# Study Questions on a Minibinder for a DUF721 Domain

The target is a DUF721 domain-containing protein from Gammaproteobacteria, and the binder is a 93-residue helical minibinder.

Target sequence: MAKKRPQTVNTILTDPNGDVQFLMHRLSTINALKEQLPKLLSANITKHCRVINLRSSTLVIAVNSSVWANKLRFMLPDLLSDFRTAGYSGLSKIEVVVQPE
Starting binder sequence: NRIRRRAKRALREIKRLLQRADDNPLAIAVIIVAIRVAQKIIAMGLSKDQVEILINLFEDRMRKRIEQERRPRRRRQARRELRKLVRILRRIA

Everything here, structures and outcomes alike, is a computer prediction; no binding has been measured in an assay.

The site on the target combines helical residues between Asn10 and Lys34 with a strand running from Arg50 to Arg55. It offers greasy side chains (Leu13, Phe22, Leu23, Met24, Leu27, Ile30, Ile52) beside charged ones (Asp19, Arg26, Lys34, Arg55). The binder meets it mainly with helices 2 and 3. In the starting model, binder Ile53 and Leu57 lie against target Leu27 and Ile30, binder Asp60 pairs with target Arg55, and binder Arg61 and Arg65 both pair with target Asp19.

Each design below is compared with the baseline, the best design so far. A swap is carried forward only if its design becomes the new baseline.

## 1. R61L

Q: Arg61 sits on binder helix 3. What happens when it becomes leucine?

A: Predicted affinity is about the same, and the baseline stays. Arg61 forms a salt bridge with the target's Asp19 and rests against Phe22 and Leu23. Leu61 loses the salt bridge but still touches all three residues. Its greasy side chain probably suits Phe22 and Leu23 well enough to offset the lost charge pairing.

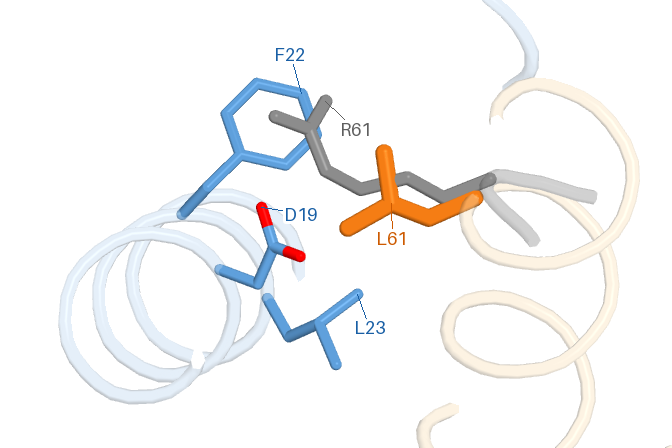
Close-up of R61L, with the old side chain in gray, the new one in orange, and target residues Asp19, Phe22 and Leu23 in blue. These views use one predicted model apiece and draw its polar contacts as dashes; the text counts only contacts that most of the models share.

## 2. V37W and R61K

Q: This design puts tryptophan at position 37 on helix 2 and lysine at position 61 on helix 3. How does it compare?

A: It ranks far worse in the predictions, so neither swap is kept. In the baseline, Val37 only grazes target Leu23, while Arg61 pairs with target Asp19. The new complex is not modelled reliably enough to read contacts at either position. Tryptophan is much bulkier than valine and may not fit, but the pair does not show which swap does the harm.

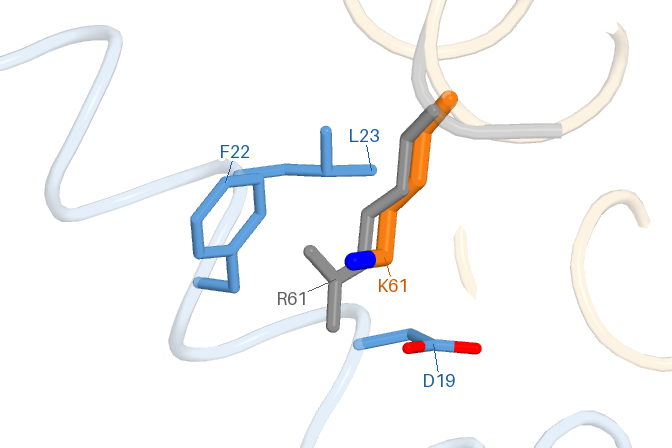
Close-up of R61K, with target residues Asp19, Phe22 and Leu23.

## 3. I53V and R61I

Q: Two helix 3 residues change here, Ile53 to valine and Arg61 to isoleucine. Where does the design land?

A: Computed binding goes down sharply, and the baseline stands. Val53 keeps its predecessor's contacts with target Leu27, Ile30 and Ile52. Ile61 still meets Phe22 and Leu23 but no longer touches Asp19, since an uncharged side chain cannot form the salt bridge. That loss may contribute, yet the contacts do not account for so large a drop.

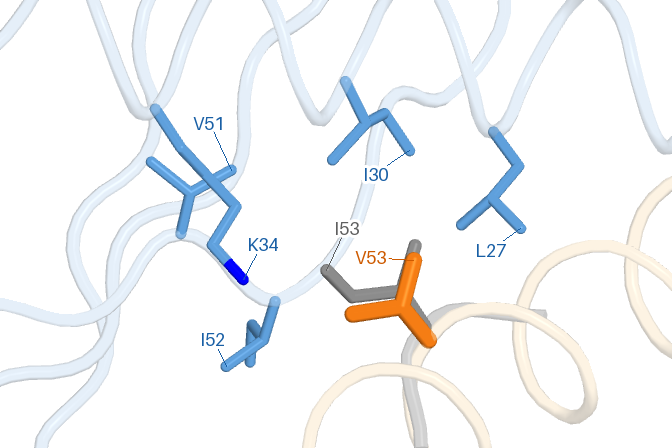
Close-up of I53V, with target residues Leu27, Ile30, Lys34, Val51 and Ile52.

## 4. L54R

Q: Leu54, on helix 3, faces the target's Met24. What does arginine do there?

A: Predicted affinity is far lower, and the swap is dropped. Arg54 leaves Met24 and lies against target Leu27 instead. Nearby, binder Lys40 loses Met24, Ile53 loses Leu27 and Phe58 loses Leu23. Binder Glu52 gains a salt bridge with target Arg50, and Ile53 gains contact with Lys34, but these do not compensate. A likely reason is that a charged side chain is a poor match for this greasy patch.

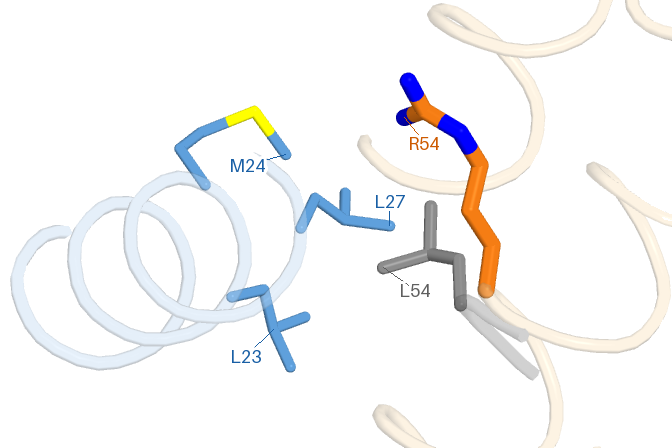
Close-up of L54R, with target residues Leu23, Met24 and Leu27.

## 5. R36V and Q50F

Q: Helix 2 exchanges Arg36 for valine, while helix 3 exchanges Gln50 for phenylalanine. Is the pair an improvement?

A: No; the design ranks worse by prediction, and the baseline is unchanged. Val36 still touches target Val20, as Arg36 did. Phe50 settles against target Leu27 and Asn31, which Gln50 had only brushed. On paper the contacts hold or grow, so they do not explain the result, and the two swaps cannot be separated.

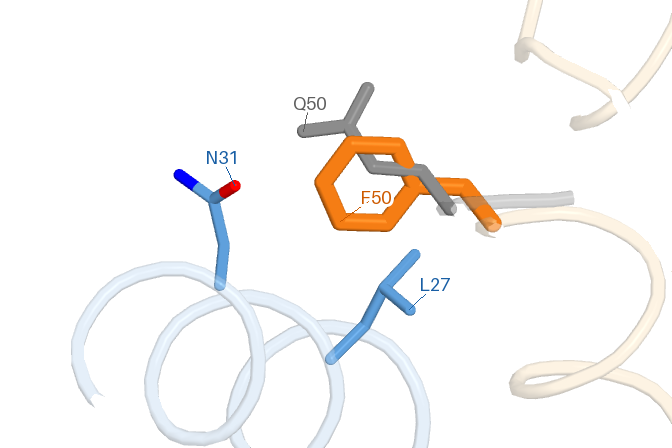
Close-up of Q50F, with target residues Leu27 and Asn31.

## 6. L26I

Q: Leu26 is on helix 2. Does its isomer isoleucine alter the outcome?

A: Computed binding hardly moves, and the baseline remains. Neither side chain holds a lasting contact with the target. The two are also equally greasy and equal in size, so a neutral result is unsurprising.

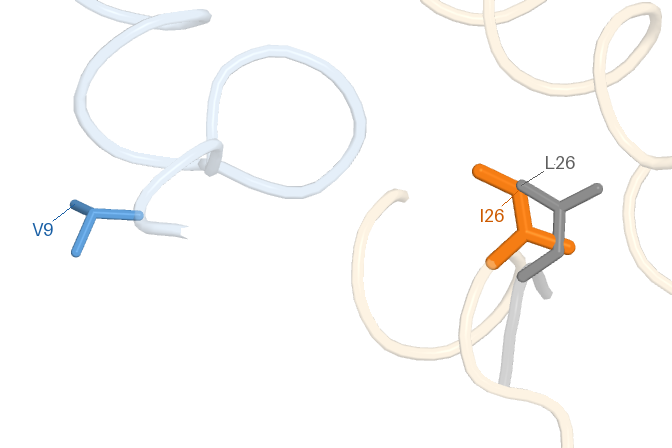
Close-up of L26I, with target residue Val9.

## 7. K48N and R61N

Q: Asparagine replaces both Lys48 and Arg61 on helix 3. What is the effect?

A: Predicted affinity is lower, so both swaps are set aside. Position 48 has no steady target contact before or after. At position 61, asparagine keeps only target Leu23, losing Phe22 and the salt bridge with Asp19. Binder Asp49 does gain a salt bridge with target Lys34. The short, uncharged Asn61 probably replaces too little of what arginine supplied, though K48N is not ruled out as a contributor.

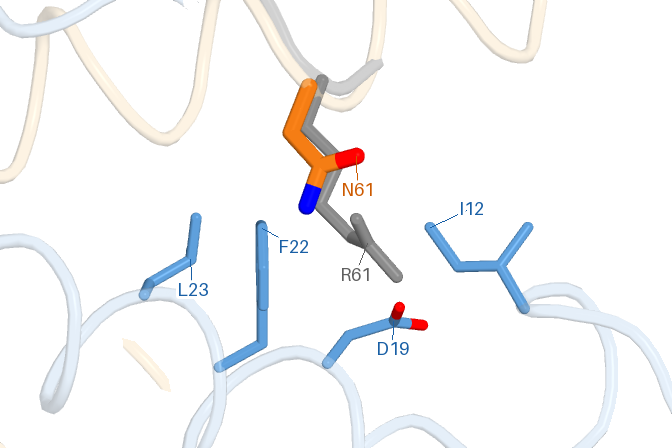
Close-up of R61N, with target residues Ile12, Asp19, Phe22 and Leu23.

## 8. P25F and D60T

Q: Pro25 on helix 2 becomes phenylalanine, and Asp60 on helix 3 becomes threonine. How does the design fare?

A: It ranks worse in the computed comparison and is not adopted. Position 25 stays clear of the target in both versions. Thr60 keeps the hydrogen bond to target Asn53 and still touches Arg55, but the salt bridge with Arg55 is gone. Losing that charge pairing plausibly costs affinity, although P25F came along too.

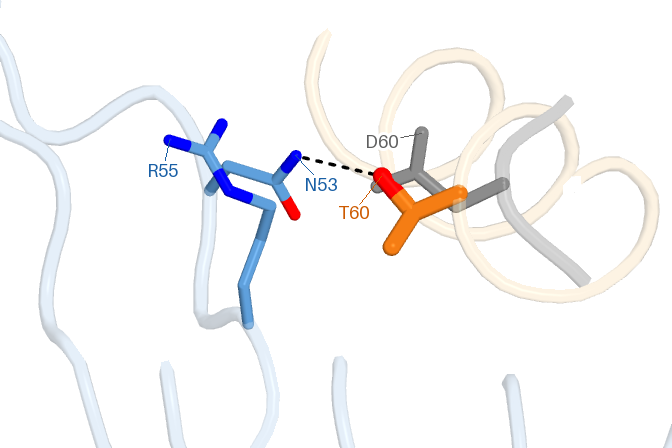
Close-up of D60T, with target residues Asn53 and Arg55.

## 9. M44F and N56H

Q: Here helix 2 takes phenylalanine at position 44 and helix 3 takes histidine at position 56. What follows?

A: Computed binding falls a long way, and the baseline holds. Phe44 makes firmer contact with target Met24 than Met44 did. His56 gives up Asn56's hydrogen bond to the backbone of target Ile52 and bonds to target Asn53 instead. Binder Asp60 also loses its salt bridge with Arg55, and Ile53 its contact with Ile52. The larger histidine may disturb this polar cluster, but the pair leaves blame unassigned.

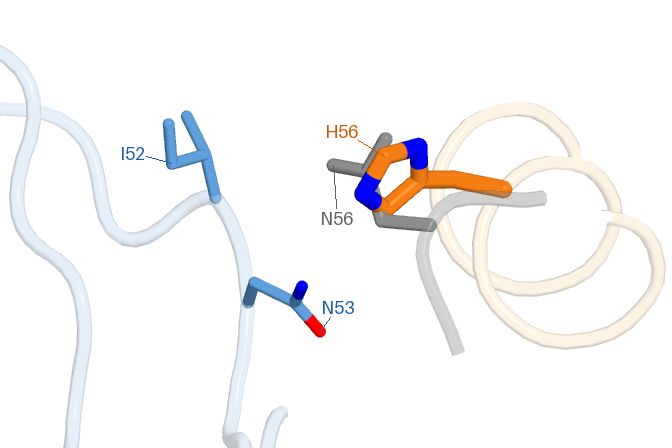
Close-up of N56H, with target residues Ile52 and Asn53.

## 10. M44F and L54P

Q: Phenylalanine at position 44 now comes with proline at position 54 on helix 3. Does this combination help?

A: Predicted affinity drops, and neither swap is retained. The whole binder shifts on the target. Phe44 reaches target Leu27 and Asn31, and its backbone hydrogen-bonds to Lys34; Pro54 trades Met24 for Leu27. Binder Pro25, Leu26 and Ile28 gain contacts with target Thr8, Ile12 and Val9, while Val33, Arg36 and Ile53 lose Asp19, Val20 and Leu27. Proline tends to disrupt helices, which may underlie the shift.

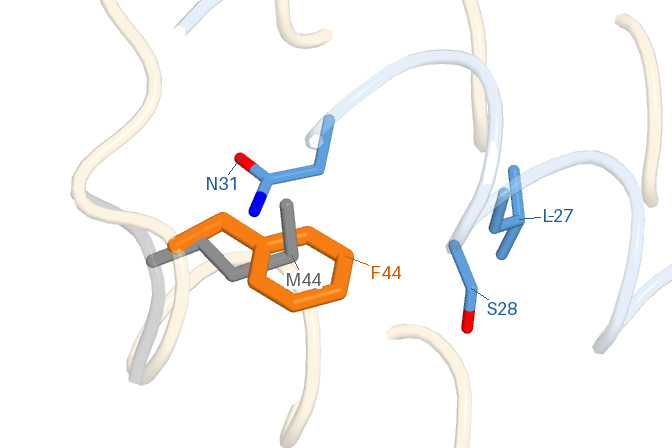
Close-up of M44F, the old binder laid onto the new pose, with target residues Leu27, Ser28 and Asn31.

## 11. Q50N and R65K

Q: Two helix 3 swaps arrive together, Gln50 to asparagine and Arg65 to lysine. What do they do?

A: The design ranks better by prediction and becomes the new baseline, carrying both swaps forward. Asn50 makes firmer contact with target Leu27, though it no longer brushes Asn31. Lys65 gives up Leu13 but preserves the salt bridge with target Asp19, as expected of another positively charged side chain. These changes are too modest to explain the gain fully, and credit cannot be divided.

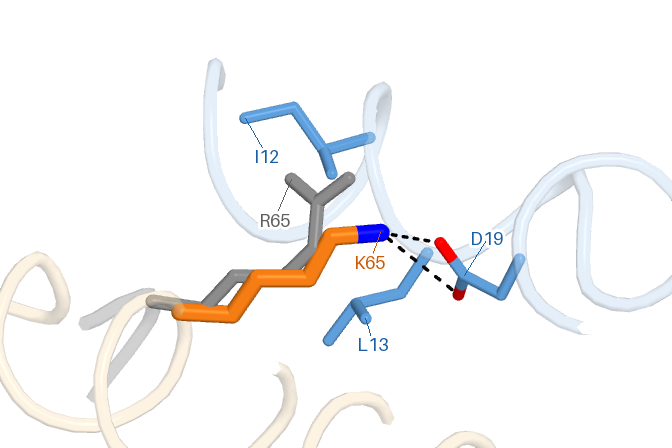
Close-up of R65K, with target residues Ile12, Leu13 and Asp19.

## 12. N56S and D60T

Q: Against this new baseline, Asn56 becomes serine and Asp60 becomes threonine. What is the result?

A: Predicted affinity is far lower, and the baseline keeps Asn56 and Asp60. Asn56 had bonded to the backbone of target Ile52 and touched Asn53; Asp60 had bonded to Asn53 and paired with Arg55. Neither replacement holds a steady target contact. The smaller serine and uncharged threonine probably cannot stand in for them, though their shares are unknown.

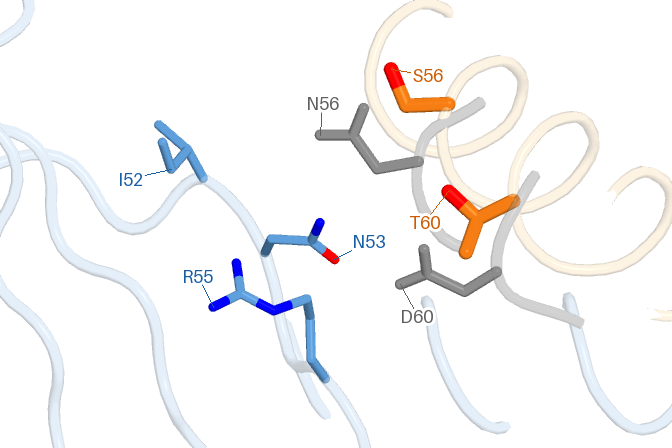
Close-up of D60T and N56S, with target residues Ile52, Asn53 and Arg55.

## 13. L57D and D60H

Q: Leu57 becomes aspartate and Asp60 becomes histidine, both on helix 3. Does binding benefit?

A: Computed binding goes down, so the baseline stands. Asp57 gains a salt bridge with target Arg26 but gives up Leu57's contacts with Leu27 and Ile30. His60 loses Asn53 and Arg55 entirely. Elsewhere, binder Lys40, Ile53 and Asn56 each lose a contact, while Leu46 gains Leu27. One new charge pair seems not to repay the lost greasy and polar contacts.

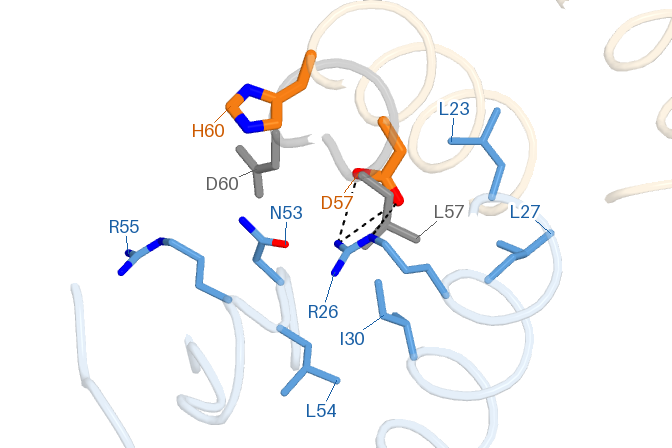
Close-up of L57D and D60H, with target residues Leu23, Arg26, Leu27, Ile30, Asn53, Leu54 and Arg55.

## 14. Q77E

Q: Gln77 lies on helix 4. Does a negative charge there matter?

A: Predicted affinity stays level, and the swap is not carried forward. Neither residue touches the target. Binder Lys65 gains a hydrogen bond to the backbone of target Ile12, without visible benefit. Distance from the target probably explains the neutrality.

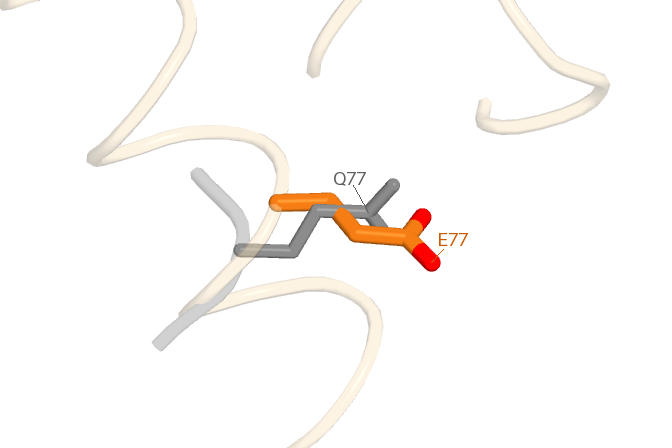
Close-up of Q77E, where no target residue is close enough to be drawn.

## 15. R71K

Q: Arg71 is in a loop. What does lysine change?

A: Almost nothing: the design ranks level with the baseline in the predictions, and the baseline is kept. Neither side chain has a steady target contact, and the positive charge is conserved, so little change is expected.

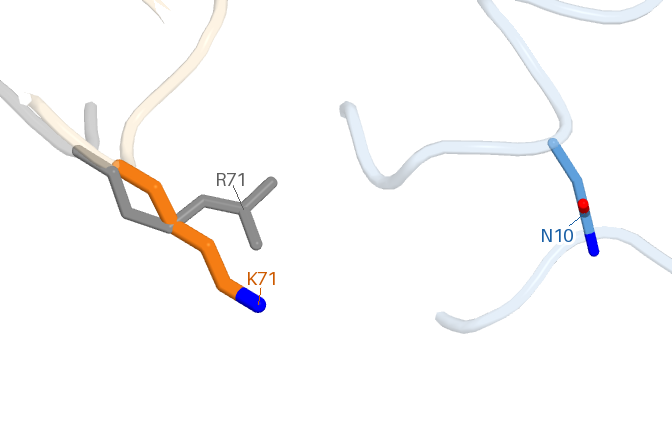
Close-up of R71K, with target residue Asn10.

## 16. I53D and R61E

Q: Helix 3 now gains two acidic residues, aspartate at 53 and glutamate at 61. How does the design compare?

A: It ranks worse by prediction and is not adopted. Asp53 forms a salt bridge with target Lys34 and still meets Ile30, but loses Leu27 and Ile52. Glu61 keeps Phe22 and Leu23 while losing Asp19. Placing a negative charge near Asp19 is probably unfavorable, though the two swaps cannot be told apart.

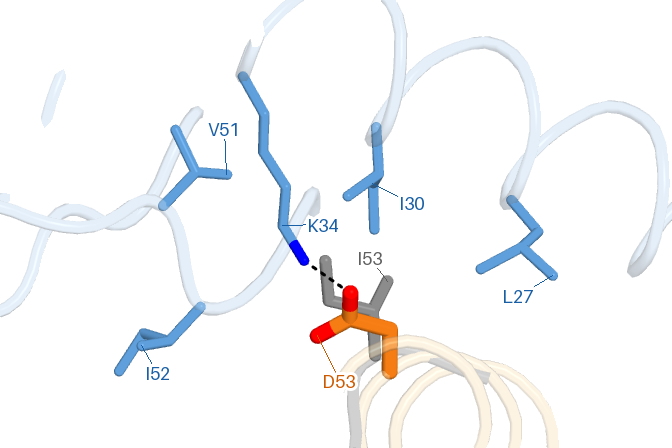
Close-up of I53D, with target residues Leu27, Ile30, Lys34, Val51 and Ile52.

## 17. I53N

Q: Position 53 takes asparagine, with no other swap. What is the outcome?

A: Predicted affinity is higher, and this design becomes the baseline. Asn53 loses Leu27 but keeps Ile30, and it hydrogen-bonds to target Lys34 and to the backbone of Val51 and Ile52. Binder Asn50 gains a hydrogen bond to target Asn31, and Glu52 gains a salt bridge with Arg50 and a hydrogen bond to Gln99. The polar, uncharged side chain likely suits the strand's backbone better than isoleucine did.

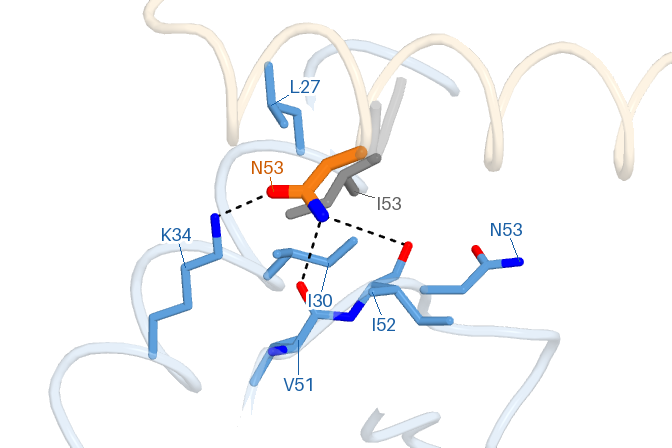
Close-up of I53N, with target residues Leu27, Ile30, Lys34, Val51, Ile52 and Asn53.

## The best design

The overall best is this last baseline, which carries Q50N, R65K and I53N. It is predicted to bind far better than the start.

Final binder sequence: NRIRRRAKRALREIKRLLQRADDNPLAIAVIIVAIRVAQKIIAMGLSKDNVENLINLFEDRMRKKIEQERRPRRRRQARRELRKLVRILRRIA

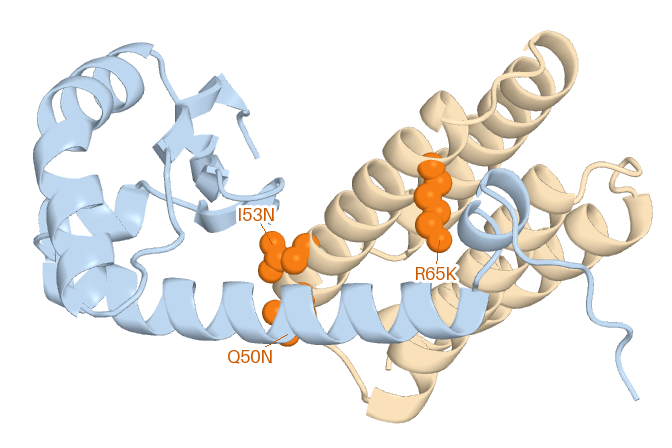
The whole final complex, with the target pale blue, the binder pale orange, and the side chains that differ from the start shown as orange spheres.

## What this target wants from a binder

The predictions favor a helix 3 that mixes greasy and polar side chains. Position 54 wants a greasy residue facing target Met24: arginine alone is costly, and proline fares poorly in company. Leu57 covers Leu27 and Ile30, and the one design replacing it does worse, though it also changes Asp60.

Position 53, beside the strand, favors asparagine, the clearest single-swap lesson here. Asn56 and Asp60 are best kept, for the Ile52 backbone and for Asn53 and Arg55; every design altering either one ranks lower, but always with a second swap.

Near Asp19, positive charge at position 65 fits well, as arginine or lysine. Position 61 is less clear: leucine alone is tolerated, while lysine, isoleucine, asparagine and glutamate appear only in losing pairs. At position 50, asparagine belongs to a winning pair and phenylalanine to a losing one.

The swaps tried at positions 26, 71 and 77, which lack steady target contact, change little. The main things to avoid are charge against the greasy patch at 54 and the loss of the polar cluster at 56 and 60.